Side-chain changes in a minibinder against a Streptomyces barnase inhibitor

The starting design was a 63-residue minibinder that laid three strands and nearby loops against an acidic, largely helical face of the barnase inhibitor from an unclassified Streptomyces. All structures and effects described here came from computational prediction, not measurement.

Target: MTGATPEPGPHTATLHLDGVSDRAGFLDRCATDLGLPDWFGRNWDALADCLIDLSWWGEPTGYVLRVRGWAAFRKAAPEAAETAAAVLEDALAYWADSDTPLTVVYDPAD

Starting binder: MIRIEREKNMIRIFYTDDNGDEWLARLYYFRYKGSKDWIFVRSLYKIVNGKRVFIGRERRVVR

Folding the sequences together gives this model.
């Protein structure tokens, strides 16, 4: 590694929830906005497994997931939002004990 | 046939059953900050034509 310094930063992805009003819409936006792999099965359990993998994002120093439109989504689909939050909290806990922590940032208003 | 790949908090088990069907099991674990309880997760995929197909996931808290 002579003469080279790796300068990886965190990987940042944005989940856009504008217009999303149910579970199926949320999962579709996850697939699209997070570039989920083709083995993503469009259900909560499959999402949980994808979020503890993240290998398709390369090898960054950490992960940042920005979530836009969360408040409106939660109002439109409170049960789906509760499940989504639980899935995200598990992923946060998984990565917190690693060299590449995950940070989730919710926009307080669109 | 069984092939095991191990990473820090993740174990992947690739398995071929008696019918020649291929499977991938993923086992991982974590703990919430400040909790004494561990969470163990097992997920299963079937490999069909070289592609993963999600079958199921079990999440269990171990105290």
């Amino acid at each position: 590694m002579t003469g080279a310094t790796p300068e990886p930063g965190p990987h940042t992805a944005t989940l856009h929830l504008d217009g999303v009003s149910d579970r199926a819409g949320f999962l579709d936006r996850c697939a699209t906005d997070l570039g989920l792999p083709d083995w993503f099965g469009r259900n909560w359990d499959a999402l949980a497994d994808c979020l503890i993998d993240l290998s398709w994002w390369g090898e960054p120093t950490g992960y940042v997931l920005r979530v836009r439109g969360w408040a409106a989504f939660r109002k439109a689909a409170p049960e789906a939002a509760e499940t989504a939050a639980a899935v995200l909290e598990d992923a946060l806990a998984y990565w917190a004990d690693s060299d590449t922590p995950l940070t989730v940032v919710y926009d307080p208003a669109d | 046939m069984i092939r095991i790949e191990r990473e820090k908090n993740m174990i992947r088990i690739f398995y071929t059953d008696d019918n020649g069907d291929e499977w991938l099991a993923r086992l991982y674990y974590f703990r919430y900050k400040g909790s004494k309880d561990w969470i163990f997760v097992r997920s299963l995929y079937k490999i069909v034509n070289g592609k993963r197909v999600f079958i199921g996931r079990e999440r269990r808290v171990v105290r």

Binder residues Arg26, Tyr28, Ser43, Tyr45 and Arg57 converged on target Asp49, while binder Phe30, Tyr32 and Arg59 met the target helix carrying Asp90, Ala93 and Tyr94. Every change was made in the binder, and each mutant was compared with the template, the best design up to that point.

The first mutant was Tyr28→Met + Arg59→Lys. Tyr28, on strand 3, had hydrogen-bonded to target Asp49 and rested against Ile52 and Tyr94; Arg59, on strand 5, had formed a salt bridge with target Asp90. Predicted binding was far weaker. No reliable pose emerged, and neither change could be singled out.

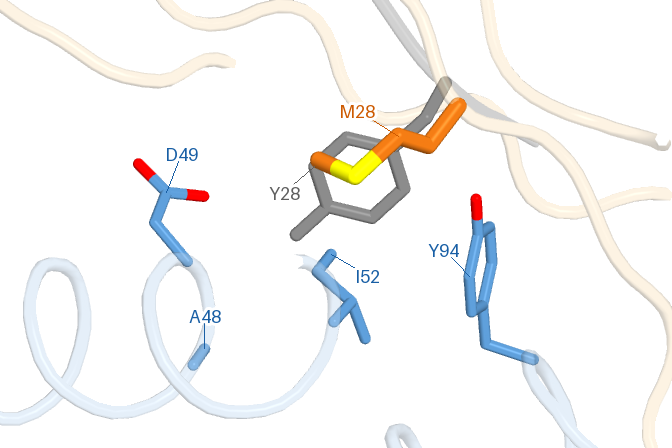
Tyr28→Met is shown with the old side chain gray, the new one orange, and target Asp49, Ile52 and Tyr94 blue. These views use one predicted model apiece and draw its polar contacts as dashes; only those that persist from model to model count as bonds in the text.

Arg57→Gln + Arg59→Tyr replaced two strand 5 arginines, the first paired with target Asp45 and Asp49, the second with Asp90. This was expected to reduce affinity sharply. The binder could not be placed confidently, plausibly because neutral side chains complemented these carboxylates poorly.

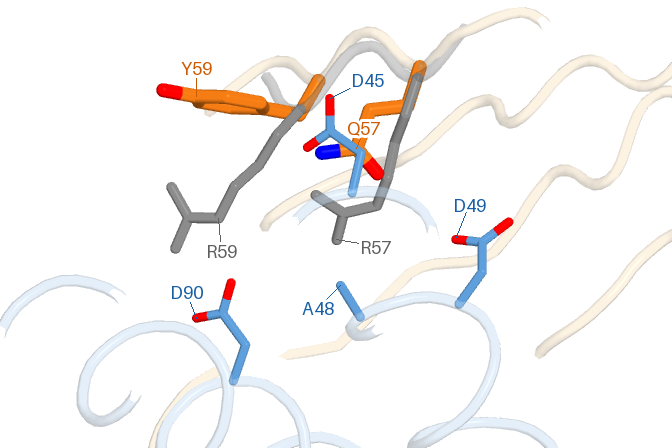
Arg57→Gln + Arg59→Tyr is overlaid on the template's pose near target Asp45, Asp49 and Asp90.

Arg52→Tyr altered a strand 5 residue that lay against target Trp39. Predicted binding was essentially unchanged. Tyrosine kept the contact, suggesting that it required no positive charge.

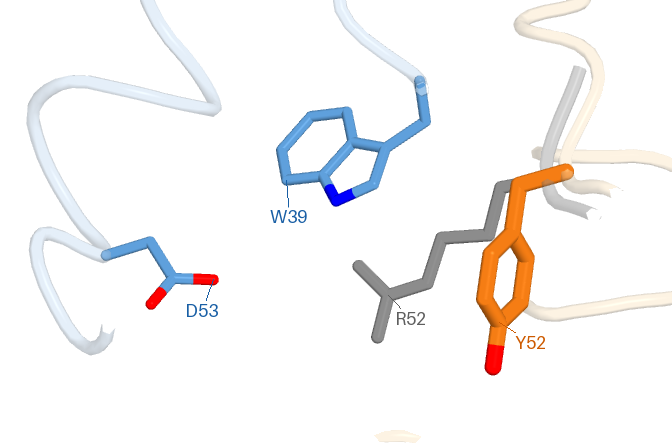
Arg52→Tyr is shown with target Trp39 and Asp53.

In Tyr32→Phe + Arg59→Glu, the loop tyrosine had touched target Glu89 and Ala93 and hydrogen-bonded to Asp90, the arginine's partner. The pair was computed to be highly unfavorable, and its pose was uncertain. Glutamate may have repelled target Asp90, although the hydroxyl was lost too.

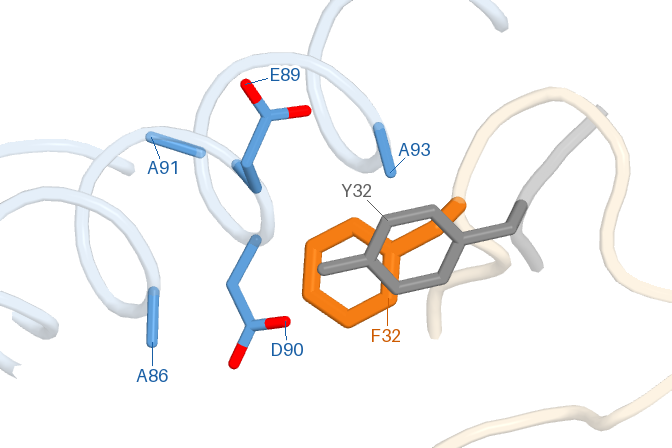
Tyr32→Phe is overlaid on the template's pose near target Glu89, Asp90 and Ala93.

Ala25→Glu, at a strand 3 position without lasting target contact, was expected neither to help nor to hurt. The glutamate also stayed clear of the target, which probably made its charge tolerable.

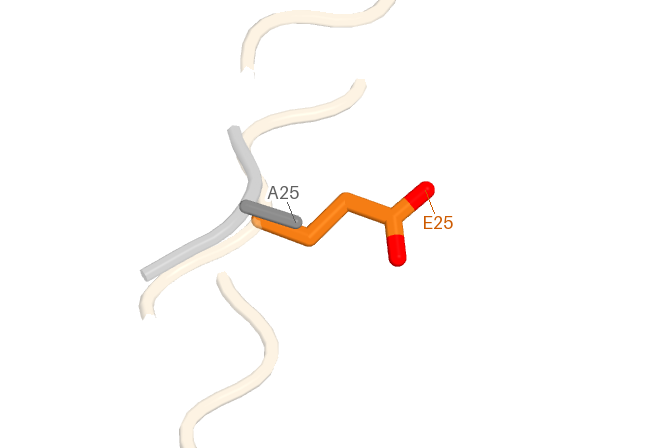
Ala25→Glu is shown with no target residue close enough to draw.

Tyr28→Ile exchanged the ring that reached target Asp49, Ile52 and Tyr94 for a branched aliphatic group. Predicted binding was much weaker, with no dependable pose. Hydrophobicity alone seemed insufficient, since isoleucine, like the earlier methionine, lacked both the flat ring and its hydroxyl.

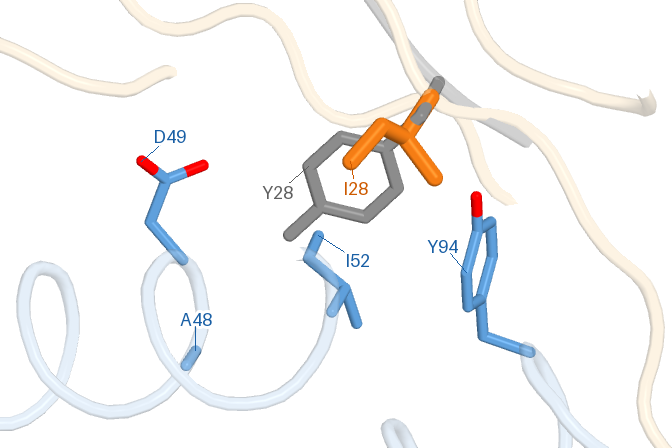
Tyr28→Ile is shown with target Asp49, Ile52 and Tyr94.

Asn9→Phe + Phe30→Glu changed a loop residue touching target Tyr94 and a strand 3 ring covering target Asp90, Ala93 and Tyr94. The combination was expected to hurt greatly, and the binder's placement was unresolved. A carboxylate beside target Asp90 was a plausible cause, but so was the bulkier loop.

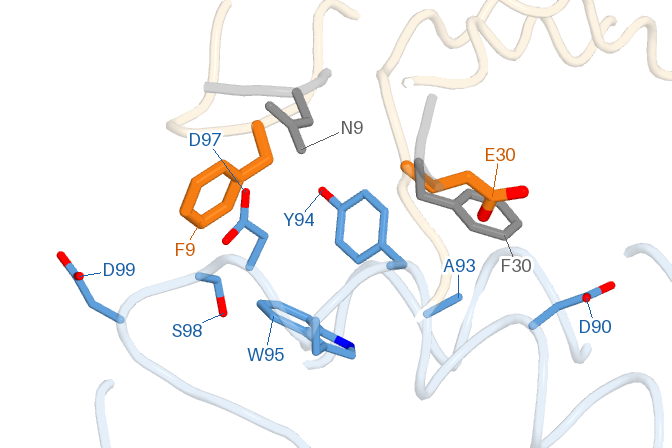
Asn9→Phe + Phe30→Glu is shown with target Asp90, Ala93, Tyr94 and Asp97.

In Lys8→Arg + Arg59→Phe, the loop lysine had only grazed target Asp97 and Asp99, whereas Arg59 had paired with target Asp90. Computed affinity fell steeply. No convincing complex formed; the missing salt bridge seemed the likelier cause, though it was not isolated.

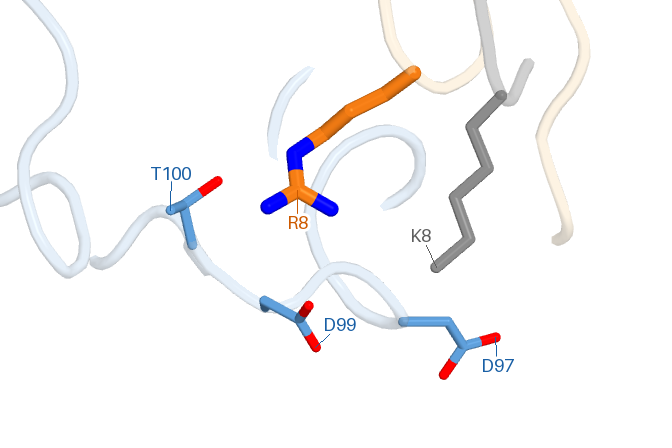
Lys8→Arg is shown with target Asp97, Asp99 and Thr100.

Val62→Ile enlarged a strand 5 residue that made no persistent target contact. The change was computed to be neutral, presumably because isoleucine also lay outside the interface.

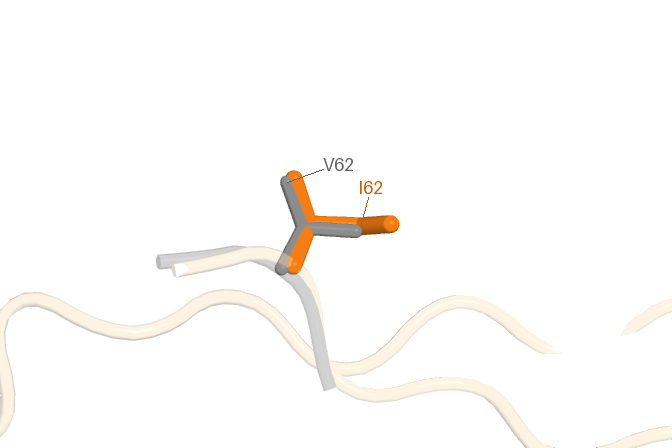
Val62→Ile is shown with no target residue within drawing range.

Arg26→Tyr replaced a strand 3 arginine that formed salt bridges with target Asp49 and Asp53. It was expected to enhance affinity, and this mutant succeeded the starting design as the template. Tyrosine lay against both aspartates and hydrogen-bonded to target Asp53. Binder Arg12 gained a salt bridge to that residue and Met10 reached target Tyr94, while binder Tyr45 left target Trp39. The ring may have added packing while another arginine took over part of the charge pairing.

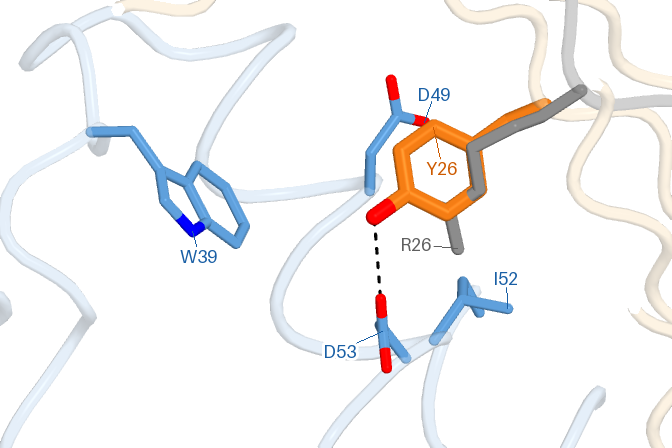
Arg26→Tyr is shown with target Trp39, Asp49, Ile52 and Asp53.

Met10→Ile + Arg52→Tyr altered a loop contact with target Ile52 and Tyr94 and the strand contact with target Trp39. Predicted binding was weaker. Isoleucine touched target Ile52 and Asp53 and made a backbone hydrogen bond to Tyr94. Binder Tyr52 and Tyr45 both met target Trp39, but binder Tyr26 lost its packing against target Asp53. Since Arg52→Tyr had been neutral earlier, the branched isoleucine was the likelier cause.

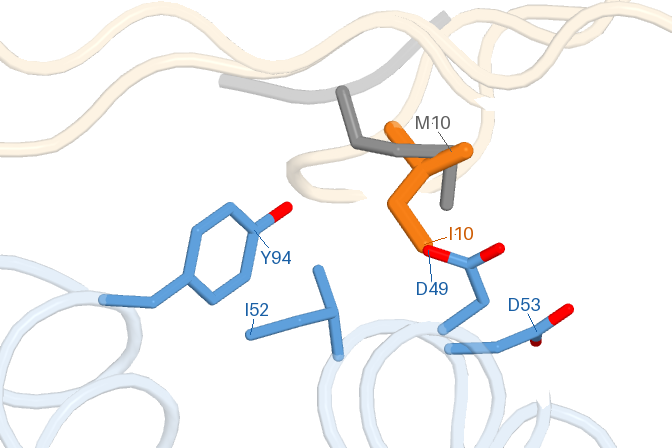
Met10→Ile is shown with target Ile52, Asp53 and Tyr94.

Lys8→Arg + Arg57→Leu replaced a lysine now resting on target Ser98 and an arginine that touched target Asp45 and paired with Asp49. The mutant was computed to be very unfavorable. Arg8 met target Trp95 and hydrogen-bonded to Thr100, while leucine retained only the contact with target Asp45. Packing apparently could not replace the salt bridge, although a cost from binder Arg8 remained possible.

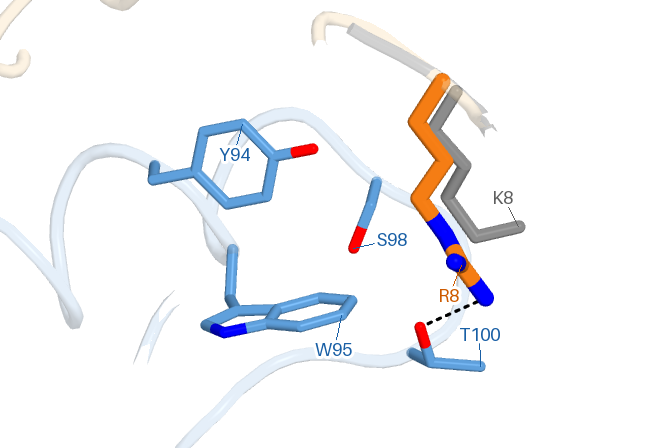
Lys8→Arg is shown with target Trp95, Ser98 and Thr100.

Tyr45→Arg put a charge on strand 4, where the tyrosine had both touched and hydrogen-bonded to target Asp49. It was expected to reduce affinity. Arginine did form a salt bridge there, but binder Met10 lost contact with target Tyr94. With binder Arg57 already on that aspartate, a second cation may have offered less than the ring.

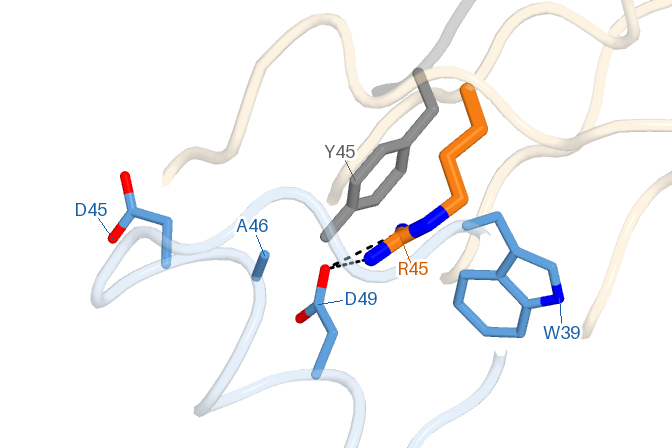
Tyr45→Arg is shown with target Trp39, Asp45, Ala46 and Asp49.

Tyr32→Phe, now alone, removed the hydroxyl that bonded to target Asp90. Predicted binding stayed about the same. The ring lay against target Glu89, Asp90 and Ala93, so packing seemed sufficient, which pointed to Arg59→Glu as the costly change in the earlier pair.

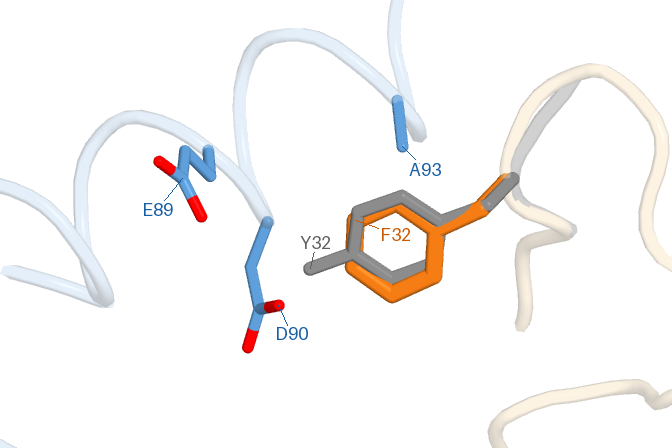
Tyr32→Phe is shown with target Glu89, Asp90 and Ala93.

Phe30→Lys + Arg52→His changed the ring over target Asp90, Ala93 and Tyr94 and the arginine beside target Trp39. Little effect on affinity was predicted, and the template was retained. Lysine kept the contacts with target Ala93 and Tyr94 and paired with Asp90; histidine stayed on target Trp39, adding a hydrogen bond between backbones. Binder Arg31 engaged target Ala93 and Asp97, and binder Trp38 also reached the latter. These gains may have offset two lost bonds, from binder Tyr28 to target Asp49 and from binder Arg59 to target Asp90.

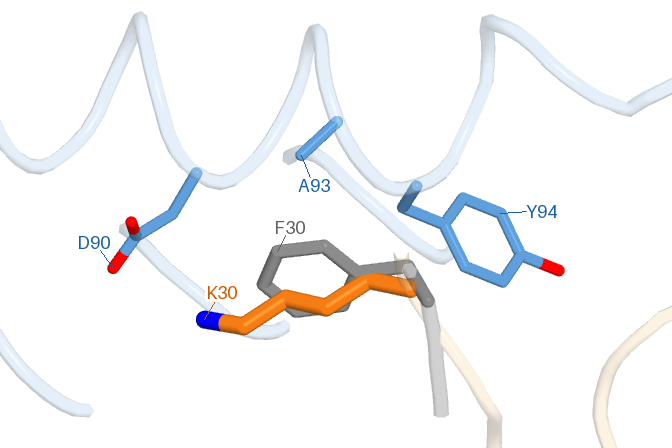
Phe30→Lys is shown with target Asp90, Ala93 and Tyr94.

Arg57→His replaced only the arginine spanning target Asp45 and Asp49. This was expected to hurt severely, and no trustworthy pose was found. Shorter and mostly uncharged, histidine probably could not sustain the salt bridge, consistent with the glutamine and leucine mutants.

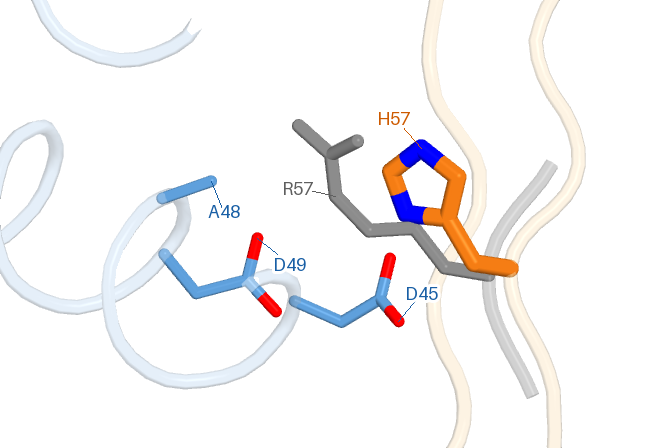
Arg57→His is overlaid on the template's pose near target Asp45, Ala48 and Asp49.

Ser43→Asn + Tyr45→Phe removed two strand 4 hydroxyls, each hydrogen-bonded to target Asp49. Predicted binding was far weaker and the arrangement of the complex uncertain. The network around that carboxylate was probably disrupted, though each change's share was unknown.

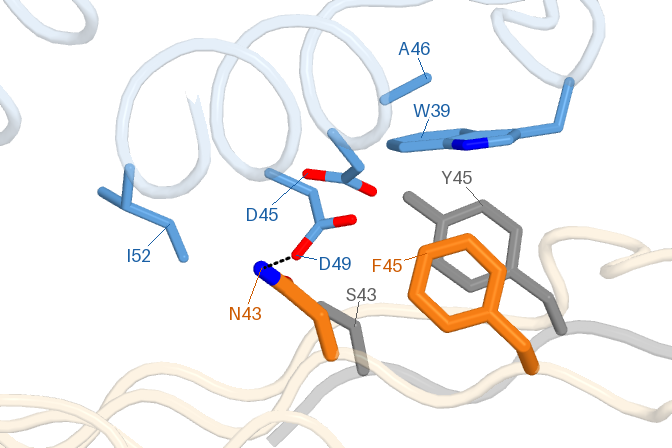
Ser43→Asn + Tyr45→Phe is shown with target Trp39, Asp45, Asp49 and Ile52.

In Phe30→Leu + Arg31→Lys, the ring had covered target Asp90, Ala93 and Tyr94, and the loop arginine had brushed target Ala93 and Asp97. The pair was computed to be favorable and became the template. Leucine covered the same patch, and lysine only skimmed target Ala93. Binder Asn9 and Arg57 gained hydrogen bonds to the target backbone at Asp97 and Asp45, respectively, and binder Trp38 settled against target Asp97. Smaller side chains may have allowed closer seating, but neither could be credited alone.

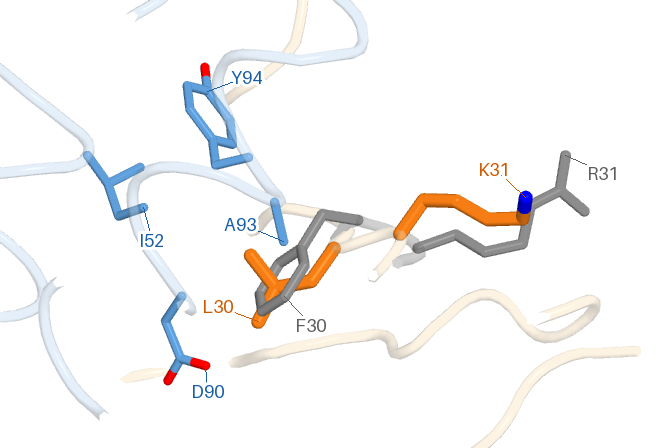
Phe30→Leu + Arg31→Lys is shown with target Asp90, Ala93 and Tyr94.

Ser43→His + Arg59→Asn replaced the serine bonded to target Asp49 and the arginine paired with target Asp90. A large loss of affinity was predicted, without a well-defined pose. Crowding by histidine, loss of the charge, or both could have been responsible.

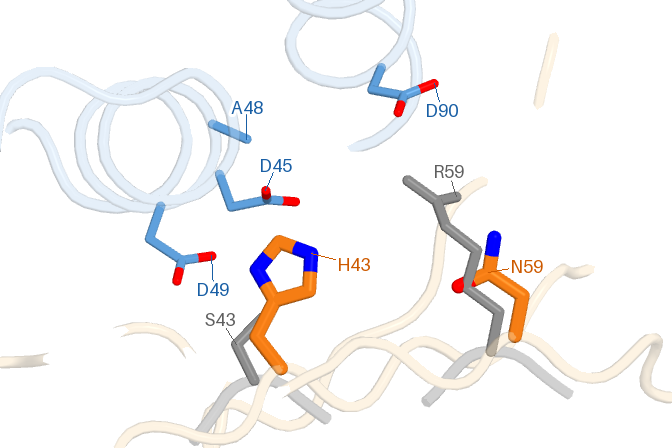
Ser43→His + Arg59→Asn is shown with target Asp45, Asp49 and Asp90.

The best design overall carried Arg26→Tyr + Phe30→Leu + Arg31→Lys. Its interface was modelled with confidence, and its predicted binding was far stronger than that of the starting design.

Final binder: MIRIEREKNMIRIFYTDDNGDEWLAYLYYLKYKGSKDWIFVRSLYKIVNGKRVFIGRERRVVR

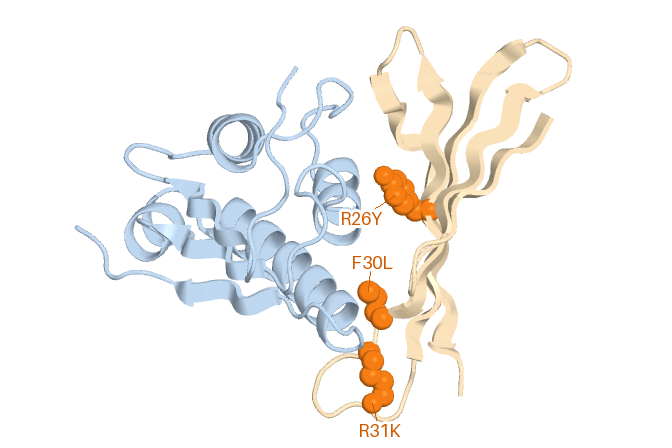
The final complex is shown with the target pale blue, the binder pale orange and the changed side chains as orange spheres.

Taken together, the predictions favored a binder that surrounded target Asp49 with an arginine at position 57, tyrosines at 28 and 45 and, less certainly, a small hydrogen-bonding residue at 43. They favored tyrosine over arginine at binder position 26, with Arg12 pairing with target Asp53. Along the target helix bearing Asp90, Ala93 and Tyr94, they favored leucine at binder position 30 together with lysine at 31, and accepted either tyrosine or phenylalanine at 32. Binder Arg59 and Met10 appeared worth keeping, although neither was changed alone, whereas positions 25, 52 and 62 tolerated what was tried.

The predictions argued against aliphatic replacements for binder Tyr28, shorter neutral residues at 57 and, more tentatively, acidic side chains facing target Asp90. Acidic as this surface was, extra positive charge did not reliably help: at binder positions 26 and 45, a ring that both packed and donated a hydrogen bond was computed to serve better than a salt bridge.